The starting design was a nanobody (VHH) set against a RelE/ParE family toxin from a type II toxin-antitoxin system of Verrucomicrobiota.

Target sequence: MIRVLLSERIKKTAGKLPPDVREKASQAIADVGPAFGDPHQHRGLGLRKLARRSYEVRVHLQWRVVFIYDGKTLIAYDVMNHDEVLLWLRGQRK

Starting nanobody: QVQLVESGGGLVQAGGSLRLSCAASGSTISNYLTGWYRQAPGKERELVAAIGFSGFTSYADSVKGRFTISRDNAKNTVYLQMNSLKPEDTAVYYCNFESNVLSGRYFGSYTYWGKGTPVTVSS

Predicted starting complex, target first:
């Protein structure tokens, strides 16, 4: 099982999201630790790799929880929509 | 406020089985990542098994195929079924609740531990 931590960013930004999106994000964060590293459980959770150190879990039609992997720990970085994920990924390359 | 009570530990011969229970009060178990840890004398506490919100599970390599974690949300209880027990499984077993909350009044990470239930496996 991998340890999952909340970023300071997600704690500040999550309050602007609809309550049901926040609840589903909390549920996804509770699921990703046990599921991480098991390909069968990745498919069930909808855990997808975005880049070498980045993953997402879709928690609603438009929303994803973005995780950063540091080799031991996943950081729940933020909850983003599709366009925000794409913009963020472009910033990561710099 | 959140209270975790383990039960079901005891003395058992090698090859035997035990079922541990962790009853939670003060909060709903389905909102948490829950798990079992163990600590043998002179050793560090180690993860045994964990279960997530949707029932995704993880097991220590040393217990895979022998131990099963499960949850009964109606009873607010997490279980560890321990089969084919070995002397190496001798330890105090602890229930753990972990929450990363992004809903409700307060956002943050919370961790709760039970007091532990001892398990002794004799040869």
């Amino acid at each position: 099982m991998i340890r999952v931590l909340l970023s300071e960013r997600i704690k500040k930004t999550a309050g602007k999201l609809p309550p049901d999106v926040r609840e589903k994000a909390s549920q996804a964060i509770a699921d990703v630790g046990p599921a991480f590293g098991d390909p069968h459980q990745h498919r069930g959770l909808g855990l997808r790799k975005l880049a070498r150190r980045s993953y997402e879990v879709r928690v609603h039609l438009q929303w994803r929880v973005v995780f950063i992997y540091d080799g031991k720990t996943l950081i729940a970085y933020d909850v983003m929509n599709h366009d925000e994920v794409l913009l963020w990924l472009r910033g990561q390359r710099k | 406020q959140v209270q975790l009570v383990e039960s079901g530990g005891g003395l058992v011969q090698a090859g035997g089985s035990l079922r541990l229970s962790c009853a939670a009060s003060g909060s709903t178990i389905s909102n948490y990542l829950t798990g079992w840890y163990r600590q043998a004398p002179g050793k560090e506490r180690e993860l045994v098994a964990a279960i997530g919100f949707s029932g995704f599970t993880s097991y220590a390599d040393s217990v895979k195929g022998r131990f099963t974690i499960s949850r009964d949300n109606a009873k607010n209880t997490v279980y560890l079924q321990m089969n084919s027990l070995k002397p190496e499984d001798t330890a105090v077993y602890y229930c753990n609740f972990e929450s990363n909350v992004l809903s409700g009044r307060y956002f943050g990470s919370y961790t709760y531990w039970g007091k532990g239930t001892p398990v002794t496996v004799s040869s």

All structures and binding effects here were computed, and only experiments could confirm them. Residues are numbered sequentially along each chain, not by an antibody scheme.

The nanobody lay across a largely helical surface. Its CDR2 gathered around target D31, where F53 and S54 made hydrogen bonds, while F56 reached toward target Q41, G44 and L45. In CDR1, L33 rested on target M1, A30 and P34. CDR3 covered a patch including target L6, A14 and I29. Each round mutated the parent sequence, meaning the best design up to that point.

## Round 1: G52D

G52, in CDR2, only grazed target A30, D31 and P34. Our model estimated that G52D greatly diminished binding, and the parent sequence was kept. No reliable pose emerged. Aspartate probably crowded a tight space while bringing a negative charge close to target D31.

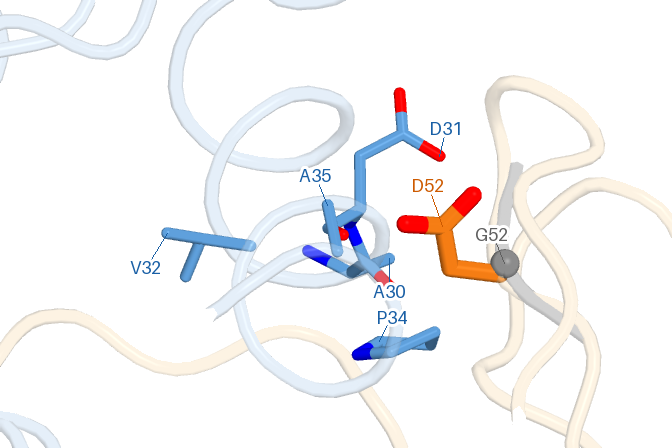
G52D laid onto the parent's pose near target A30, D31 and P34, with the old side chain gray, the new one orange and target residues blue. Here and below, any dashes link polar atoms that lie close in one sampled model; the discussion ignores those that don't recur across predictions.

## Round 2: G104R and S109I

In CDR3, G104 had no lasting target contact, and S109 brushed target L6. With G104R and S109I, predicted binding got better, and this variant became the parent sequence. R104 only skimmed target G15 and R22, whereas I109 packed against target L5 and L6. Covering those leucines with a nonpolar side chain was a plausible benefit, though neither mutation was tested alone.

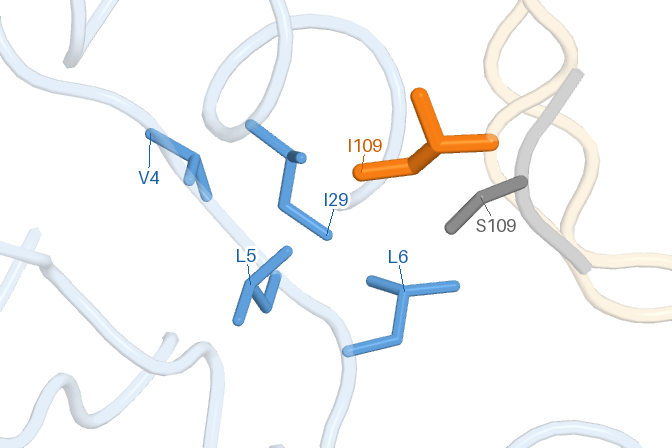
S109I beside target V4, L5, L6 and I29.

## Round 3: I51S and F107D

I51, in CDR2, lightly touched target P34, and F107, in CDR3, lay against target K11 and A14. The I51S/F107D variant was a weaker predicted binder than the parent and was dropped. S51 kept the light touch, but D107 made no stable contact, even with the oppositely charged target K11. Lost nonpolar packing may explain the result, as may a change in how position 51 supported CDR2.

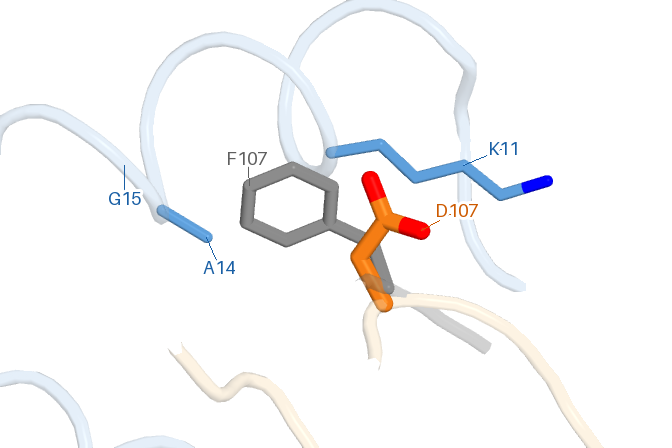
F107D near target K11, A14 and G15.

## Round 4: Y32F and F56N

Y32, in CDR1, grazed target A30, while F56 spread across target D31, A35, Q41, G44 and L45. Our model estimated that Y32F with F56N reduced binding, so the parent stayed. F32 sat much as tyrosine had. N56 hydrogen-bonded to target Q41 and the D31 backbone but lost A35, G44 and L45. The new polar bonds may not have repaid the loss of the ring's coverage.

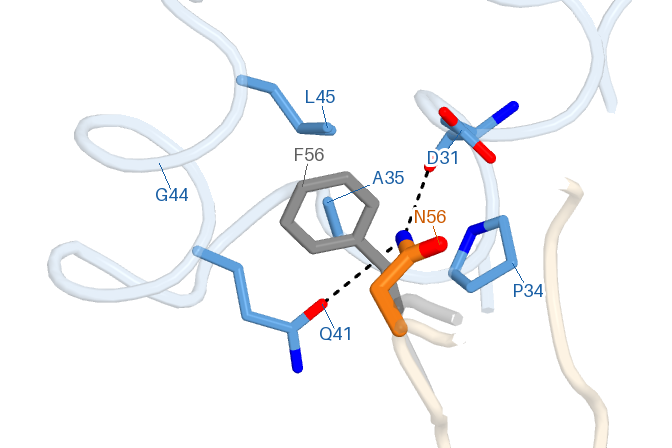
F56N among target D31, A35, Q41, G44 and L45.

## Round 5: A50G and F107L

A50, in CDR2, rested on target M1, and F107 on target K11 and A14. When it came to A50G with F107L, predicted binding stayed about where it was, and neither was adopted. G50 only brushed target M1 and P34, while L107 still leaned on K11. Leucine probably sufficed there because much of a lysine side chain is nonpolar.

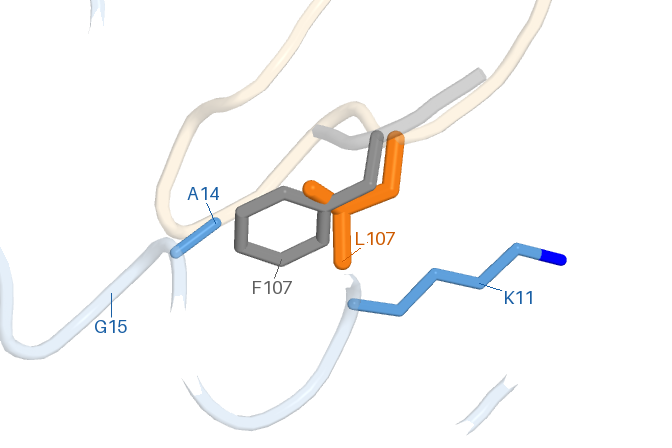
F107L near target K11, A14 and G15.

## Round 6: F53R and F56L

F53 lay on target Q27 and bonded to D31 through its backbone, while F56 covered its patch from target D31 to L45. The F53R/F56L variant was predicted to bind much like the parent, which was retained. R53 preserved those contacts, reached target A30 and formed a salt bridge with target E23. L56 packed only against target Q41. A gain at one position may have offset a loss at the other.

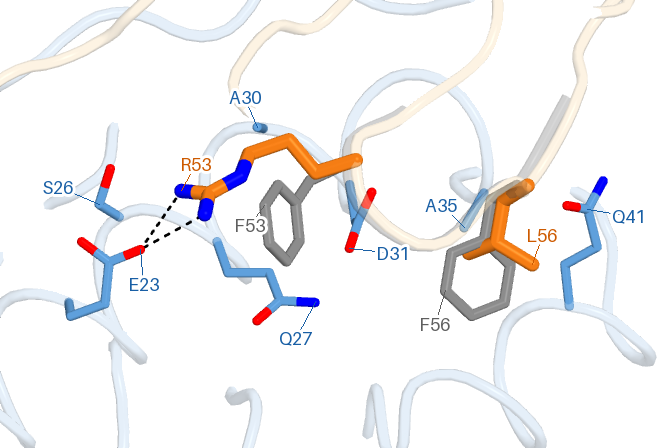
F53R and F56L with target E23, Q27, A30, D31 and Q41.

## Round 7: S58N and R104L

S58, in CDR2, touched target M1 and P34 and hydrogen-bonded to the M1 backbone. R104 skimmed target G15 and R22. Our model estimated that S58N with R104L boosted binding, and both entered the parent sequence. N58 kept the packing without the hydrogen bond, and L104 settled against target G15. A glycine leaves a helix surface exposed, which may suit leucine, but the credit could not be divided between the mutations.

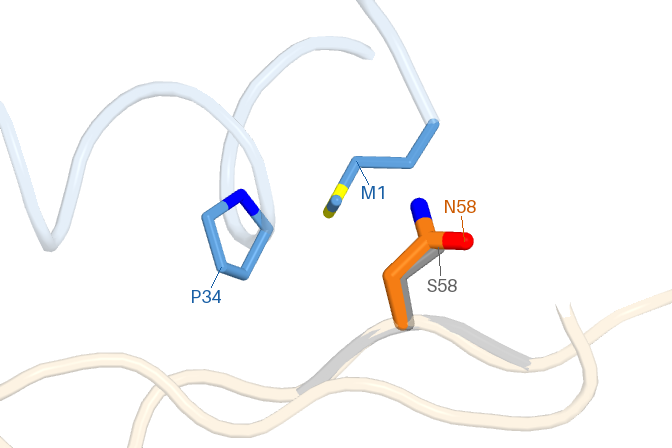
S58N beside target M1 and P34.

## Round 8: N58L

The newly installed N58 sat against target M1 and P34. With N58L, predicted binding got far worse, so asparagine stayed. The variant had no dependable pose, leaving no contacts to explain the drop. Since serine and asparagine had both fitted, the site may favor a small polar residue despite its nonpolar neighbors.

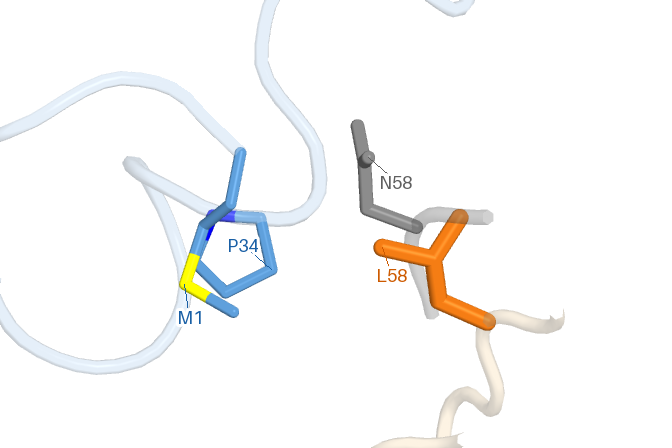
N58L beside target M1 and P34.

## Round 9: F56R and F107V

F56 still spanned target D31, A35, Q41, G44 and L45, and F107 now lay on target L6, I10 and K11. The F56R/F107V variant was a much weaker predicted binder and was set aside. R56 hydrogen-bonded to the target G44 backbone but lost A35 and Q41, and formed no salt bridge with D31. V107 retained only target K11. Both substitutions gave up aromatic packing, so this round alone could not separate them.

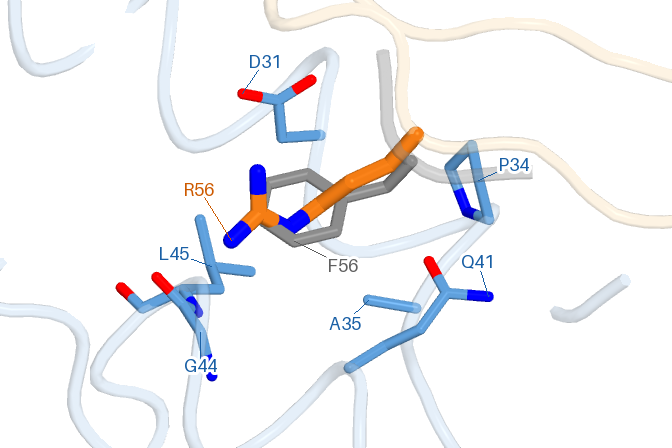
F56R among target D31, A35, Q41, G44 and L45.

## Round 10: L33P and G52S

L33 rested on target A30 and P34, close to where G52 grazed the target. Our model estimated that L33P with G52S sharply diminished binding, and the parent was kept. P33 touched target M1, A30 and P34, and S52 hydrogen-bonded to target D31. However, the nanobody's N31 lost its hydrogen bonds to target S26 and Q27. Proline restricts the backbone and may have distorted CDR1.

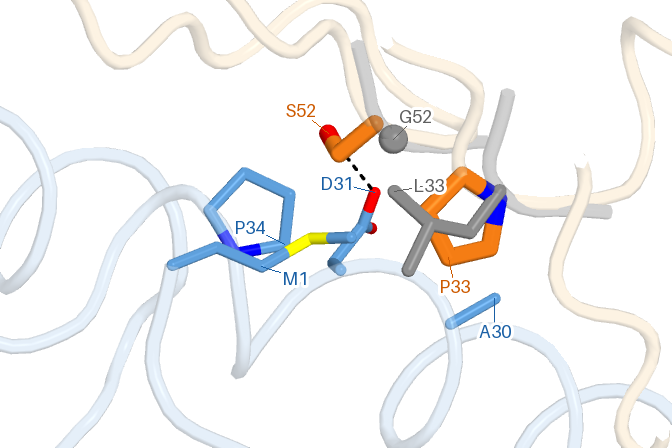
L33P and G52S near target M1, A30, D31 and P34.

## Round 11: L33F and F53L

L33 contacted target A30 and P34, while F53 contacted target Q27 and D31. For L33F with F53L, predicted binding fell steeply, and both were discarded. L53 kept the old contacts and added target A30, but F33 left A30 and reached target M1. The nanobody's N31 again lost its bonds to target S26 and Q27. The bulkier residue at 33 may have displaced CDR1, although F53L could have contributed.

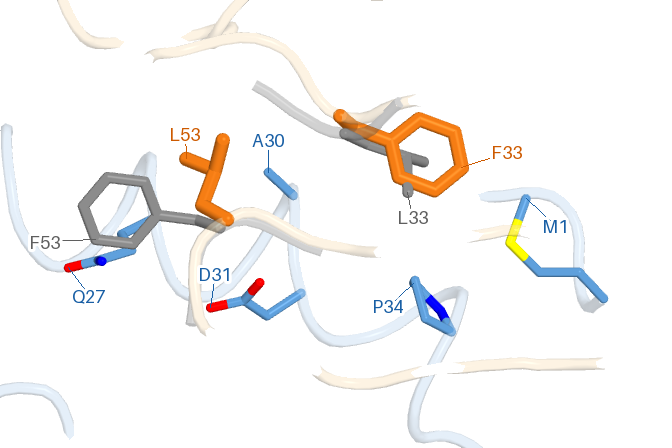
L33F and F53L near target M1, Q27, A30, D31 and P34.

## Round 12: F107V

F107 lay against target L6, I10 and K11. The F107V variant was about equal to the parent in predicted binding and was not carried forward. V107 touched only target K11, while the nanobody's L102 traded target R22 for A14. The ring at 107 therefore seemed dispensable, which pointed to F56R as the main liability in round 9.

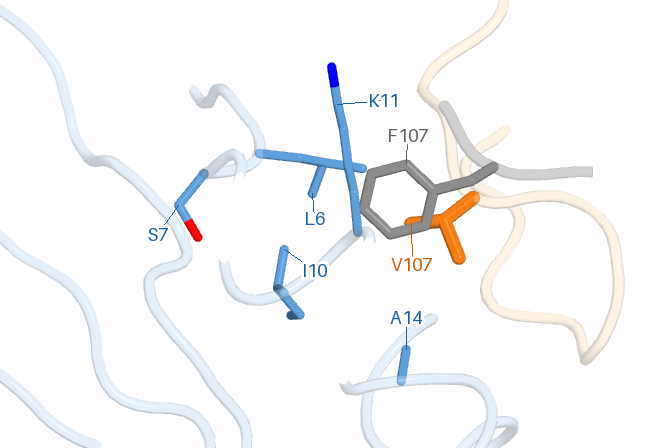
F107V near target L6, I10, K11 and A14.

## Round 13: L33I and F56L

L33 sat on target A30 and P34, and F56 on the patch from target D31 to L45. Our model estimated that L33I with F56L greatly weakened binding, so the parent stood. No reliable pose was found. Isoleucine branches closer to the backbone than leucine and may have fitted poorly. F56L had been tolerated in round 6, but that was alongside F53R, which was absent here.

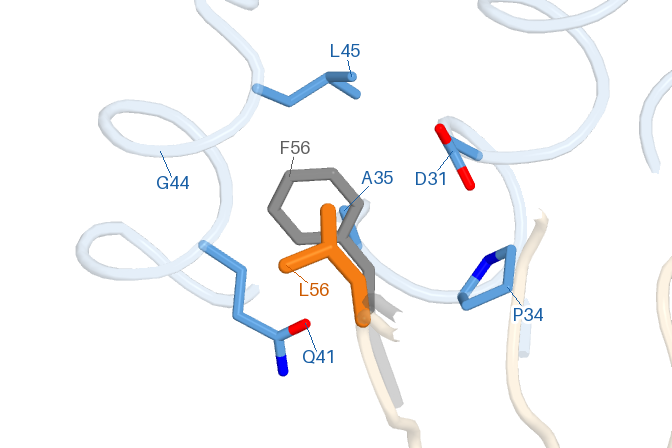
F56L among target D31, A35, Q41, G44 and L45.

## Round 14: G52Y

G52 remained in glancing contact with target A30, D31 and P34. When it came to G52Y, predicted binding got far worse, and glycine was retained. As with aspartate, no convincing pose formed. Tyrosine is uncharged, so lack of room was the simplest explanation for both results.

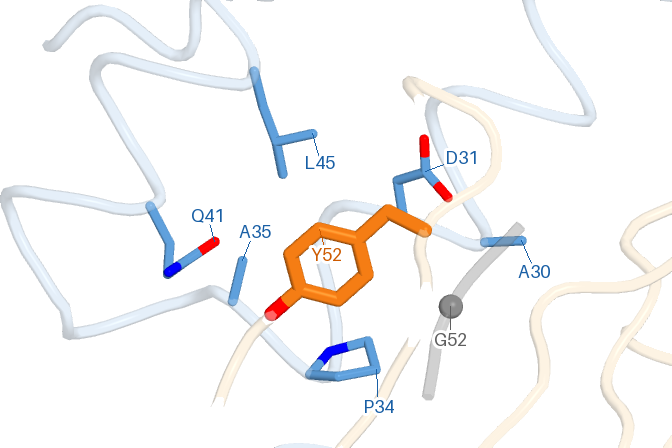
G52Y near target A30, D31, P34 and A35.

## Round 15: S54Y

S54, in CDR2, hydrogen-bonded to target D31 through both its backbone and its side chain. The S54Y variant was predicted to bind about as well as the parent, which stayed in place. Y54 kept the backbone bond, packed against target Q27 and D31, and hydrogen-bonded to Q27. These contacts apparently made up for the lost serine bond to D31.

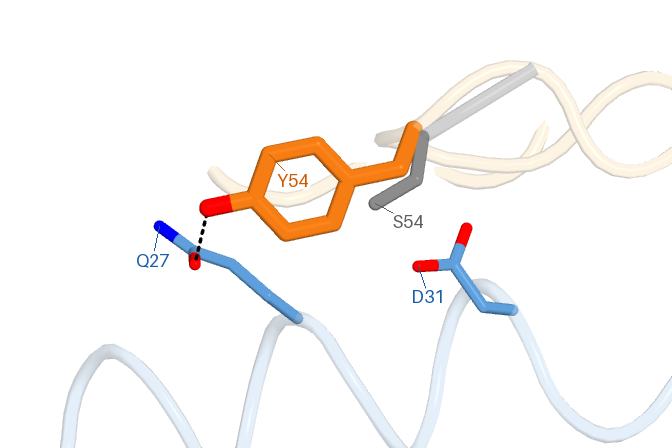
S54Y beside target Q27 and D31.

## Round 16: G52L and I109T

G52 grazed target A30, D31 and P34, while I109 rested on target L6. Our model estimated that G52L with I109T cut binding severely, and neither was kept. L52 pressed against target D31 and P34, the pose shifted, and the nanobody's N31 lost target S26 and Q27. T109 had no lasting contact. Crowding at 52 fitted the earlier results, though lost packing at 109 may have added to the cost.

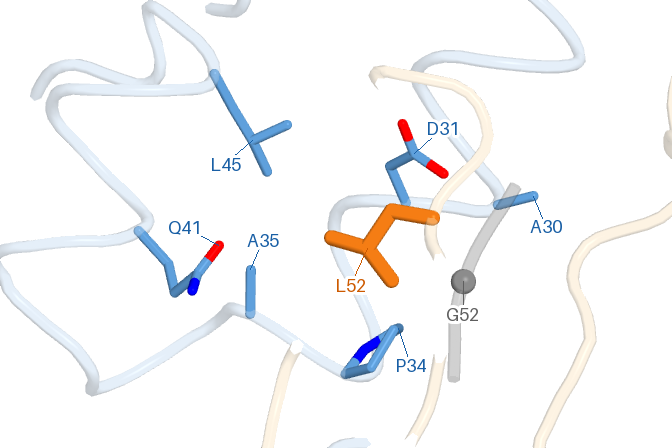
G52L near target A30, D31, P34 and A35.

## Round 17: G52S and L104R

G52 lay near target D31, and L104 against target G15. With G52S and L104R, predicted binding stayed roughly level, so the parent was unchanged. S52 hydrogen-bonded to target D31, while R104 packed on target G15 and bonded to its backbone. Serine was apparently small enough to fit, making L33P the likelier culprit in round 10. The nanobody's N31 lost its hydrogen bonds here too, so that loss alone could not explain the earlier drops.

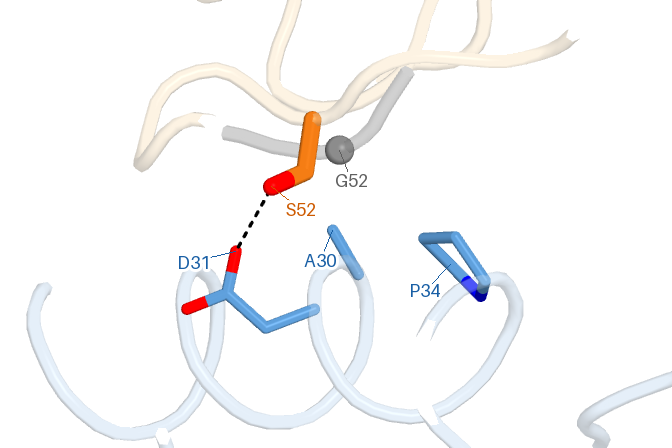
G52S beside target A30, D31 and P34.

## Round 18: N100V

N100, in CDR3, hydrogen-bonded to target S26 and packed against S26 and I29. The N100V variant was a stronger predicted binder and became the parent sequence. V100 gave up those hydrogen bonds and nestled against target S26, I29 and A30. A compact nonpolar side chain probably suited this helix face better, avoiding the cost of stripping water from an amide.

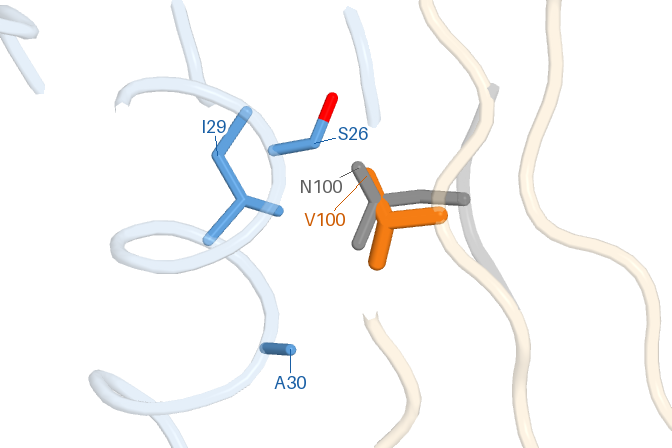
N100V against target S26, I29 and A30.

## Round 19: I51H and V100M

I51 brushed target P34, and V100 sat against target S26, I29 and A30. Our model estimated that I51H with V100M diminished binding, and the parent was kept. H51 made no stable contact. M100 still touched target I29 and A30 but exchanged packing on S26 for a backbone hydrogen bond. The longer, flexible methionine may have fitted less snugly, or losing I51 may have unsettled CDR2.

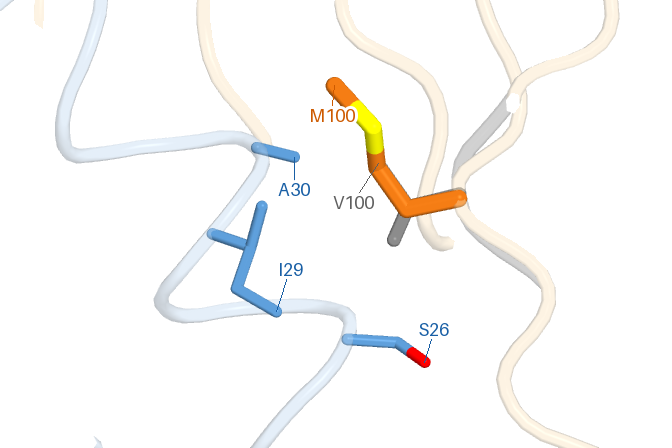
V100M against target S26, I29 and A30.

## The resulting nanobody

The best design came from round 18 and differed from the start by S58N, N100V, G104L and S109I. It was predicted to bind far better than the starting nanobody, with a confidently modelled interface.

Final sequence: QVQLVESGGGLVQAGGSLRLSCAASGSTISNYLTGWYRQAPGKERELVAAIGFSGFTNYADSVKGRFTISRDNAKNTVYLQMNSLKPEDTAVYYCNFESVVLSLRYFGIYTYWGKGTPVTVSS

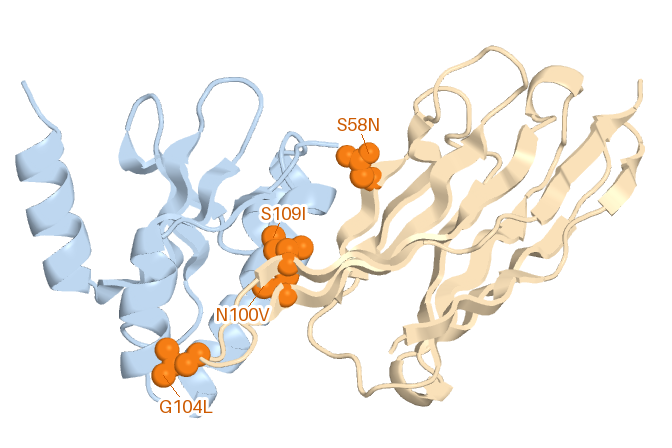
The final complex, with the target pale blue, the nanobody pale orange and side chains that differ from the start shown as orange spheres.

The predictions favored nonpolar CDR3 side chains on this target. The clearest case was a compact valine at 100, against target S26, I29 and A30. Beside it, L102, which was never varied, bridged target L6 and the helix from R22 to I29. I109 on target L6 and L104 on target G15 each arrived in a paired improvement, so their individual value was less certain. Position 107 accepted phenylalanine, leucine or valine against target K11.

Around target D31, the predictions favored phenylalanine at 56 for broad coverage, glycine or at most serine at 52, and leucine at 33 against target A30. Position 58 suited a small polar residue beside target M1 and P34. Positions 53 and 54 seemed more permissive, with their backbone bonds to target D31 surviving the substitutions tried there.

The changes to avoid, by these predictions, were anything larger than serine at 52, leucine at 58, and polar or charged replacements for F56. Replacing L33 or I51, or placing aspartate at 107, also looked unfavorable, though only in paired mutations. Overall, the predictions favored close-fitting side chains over additional hydrogen bonds.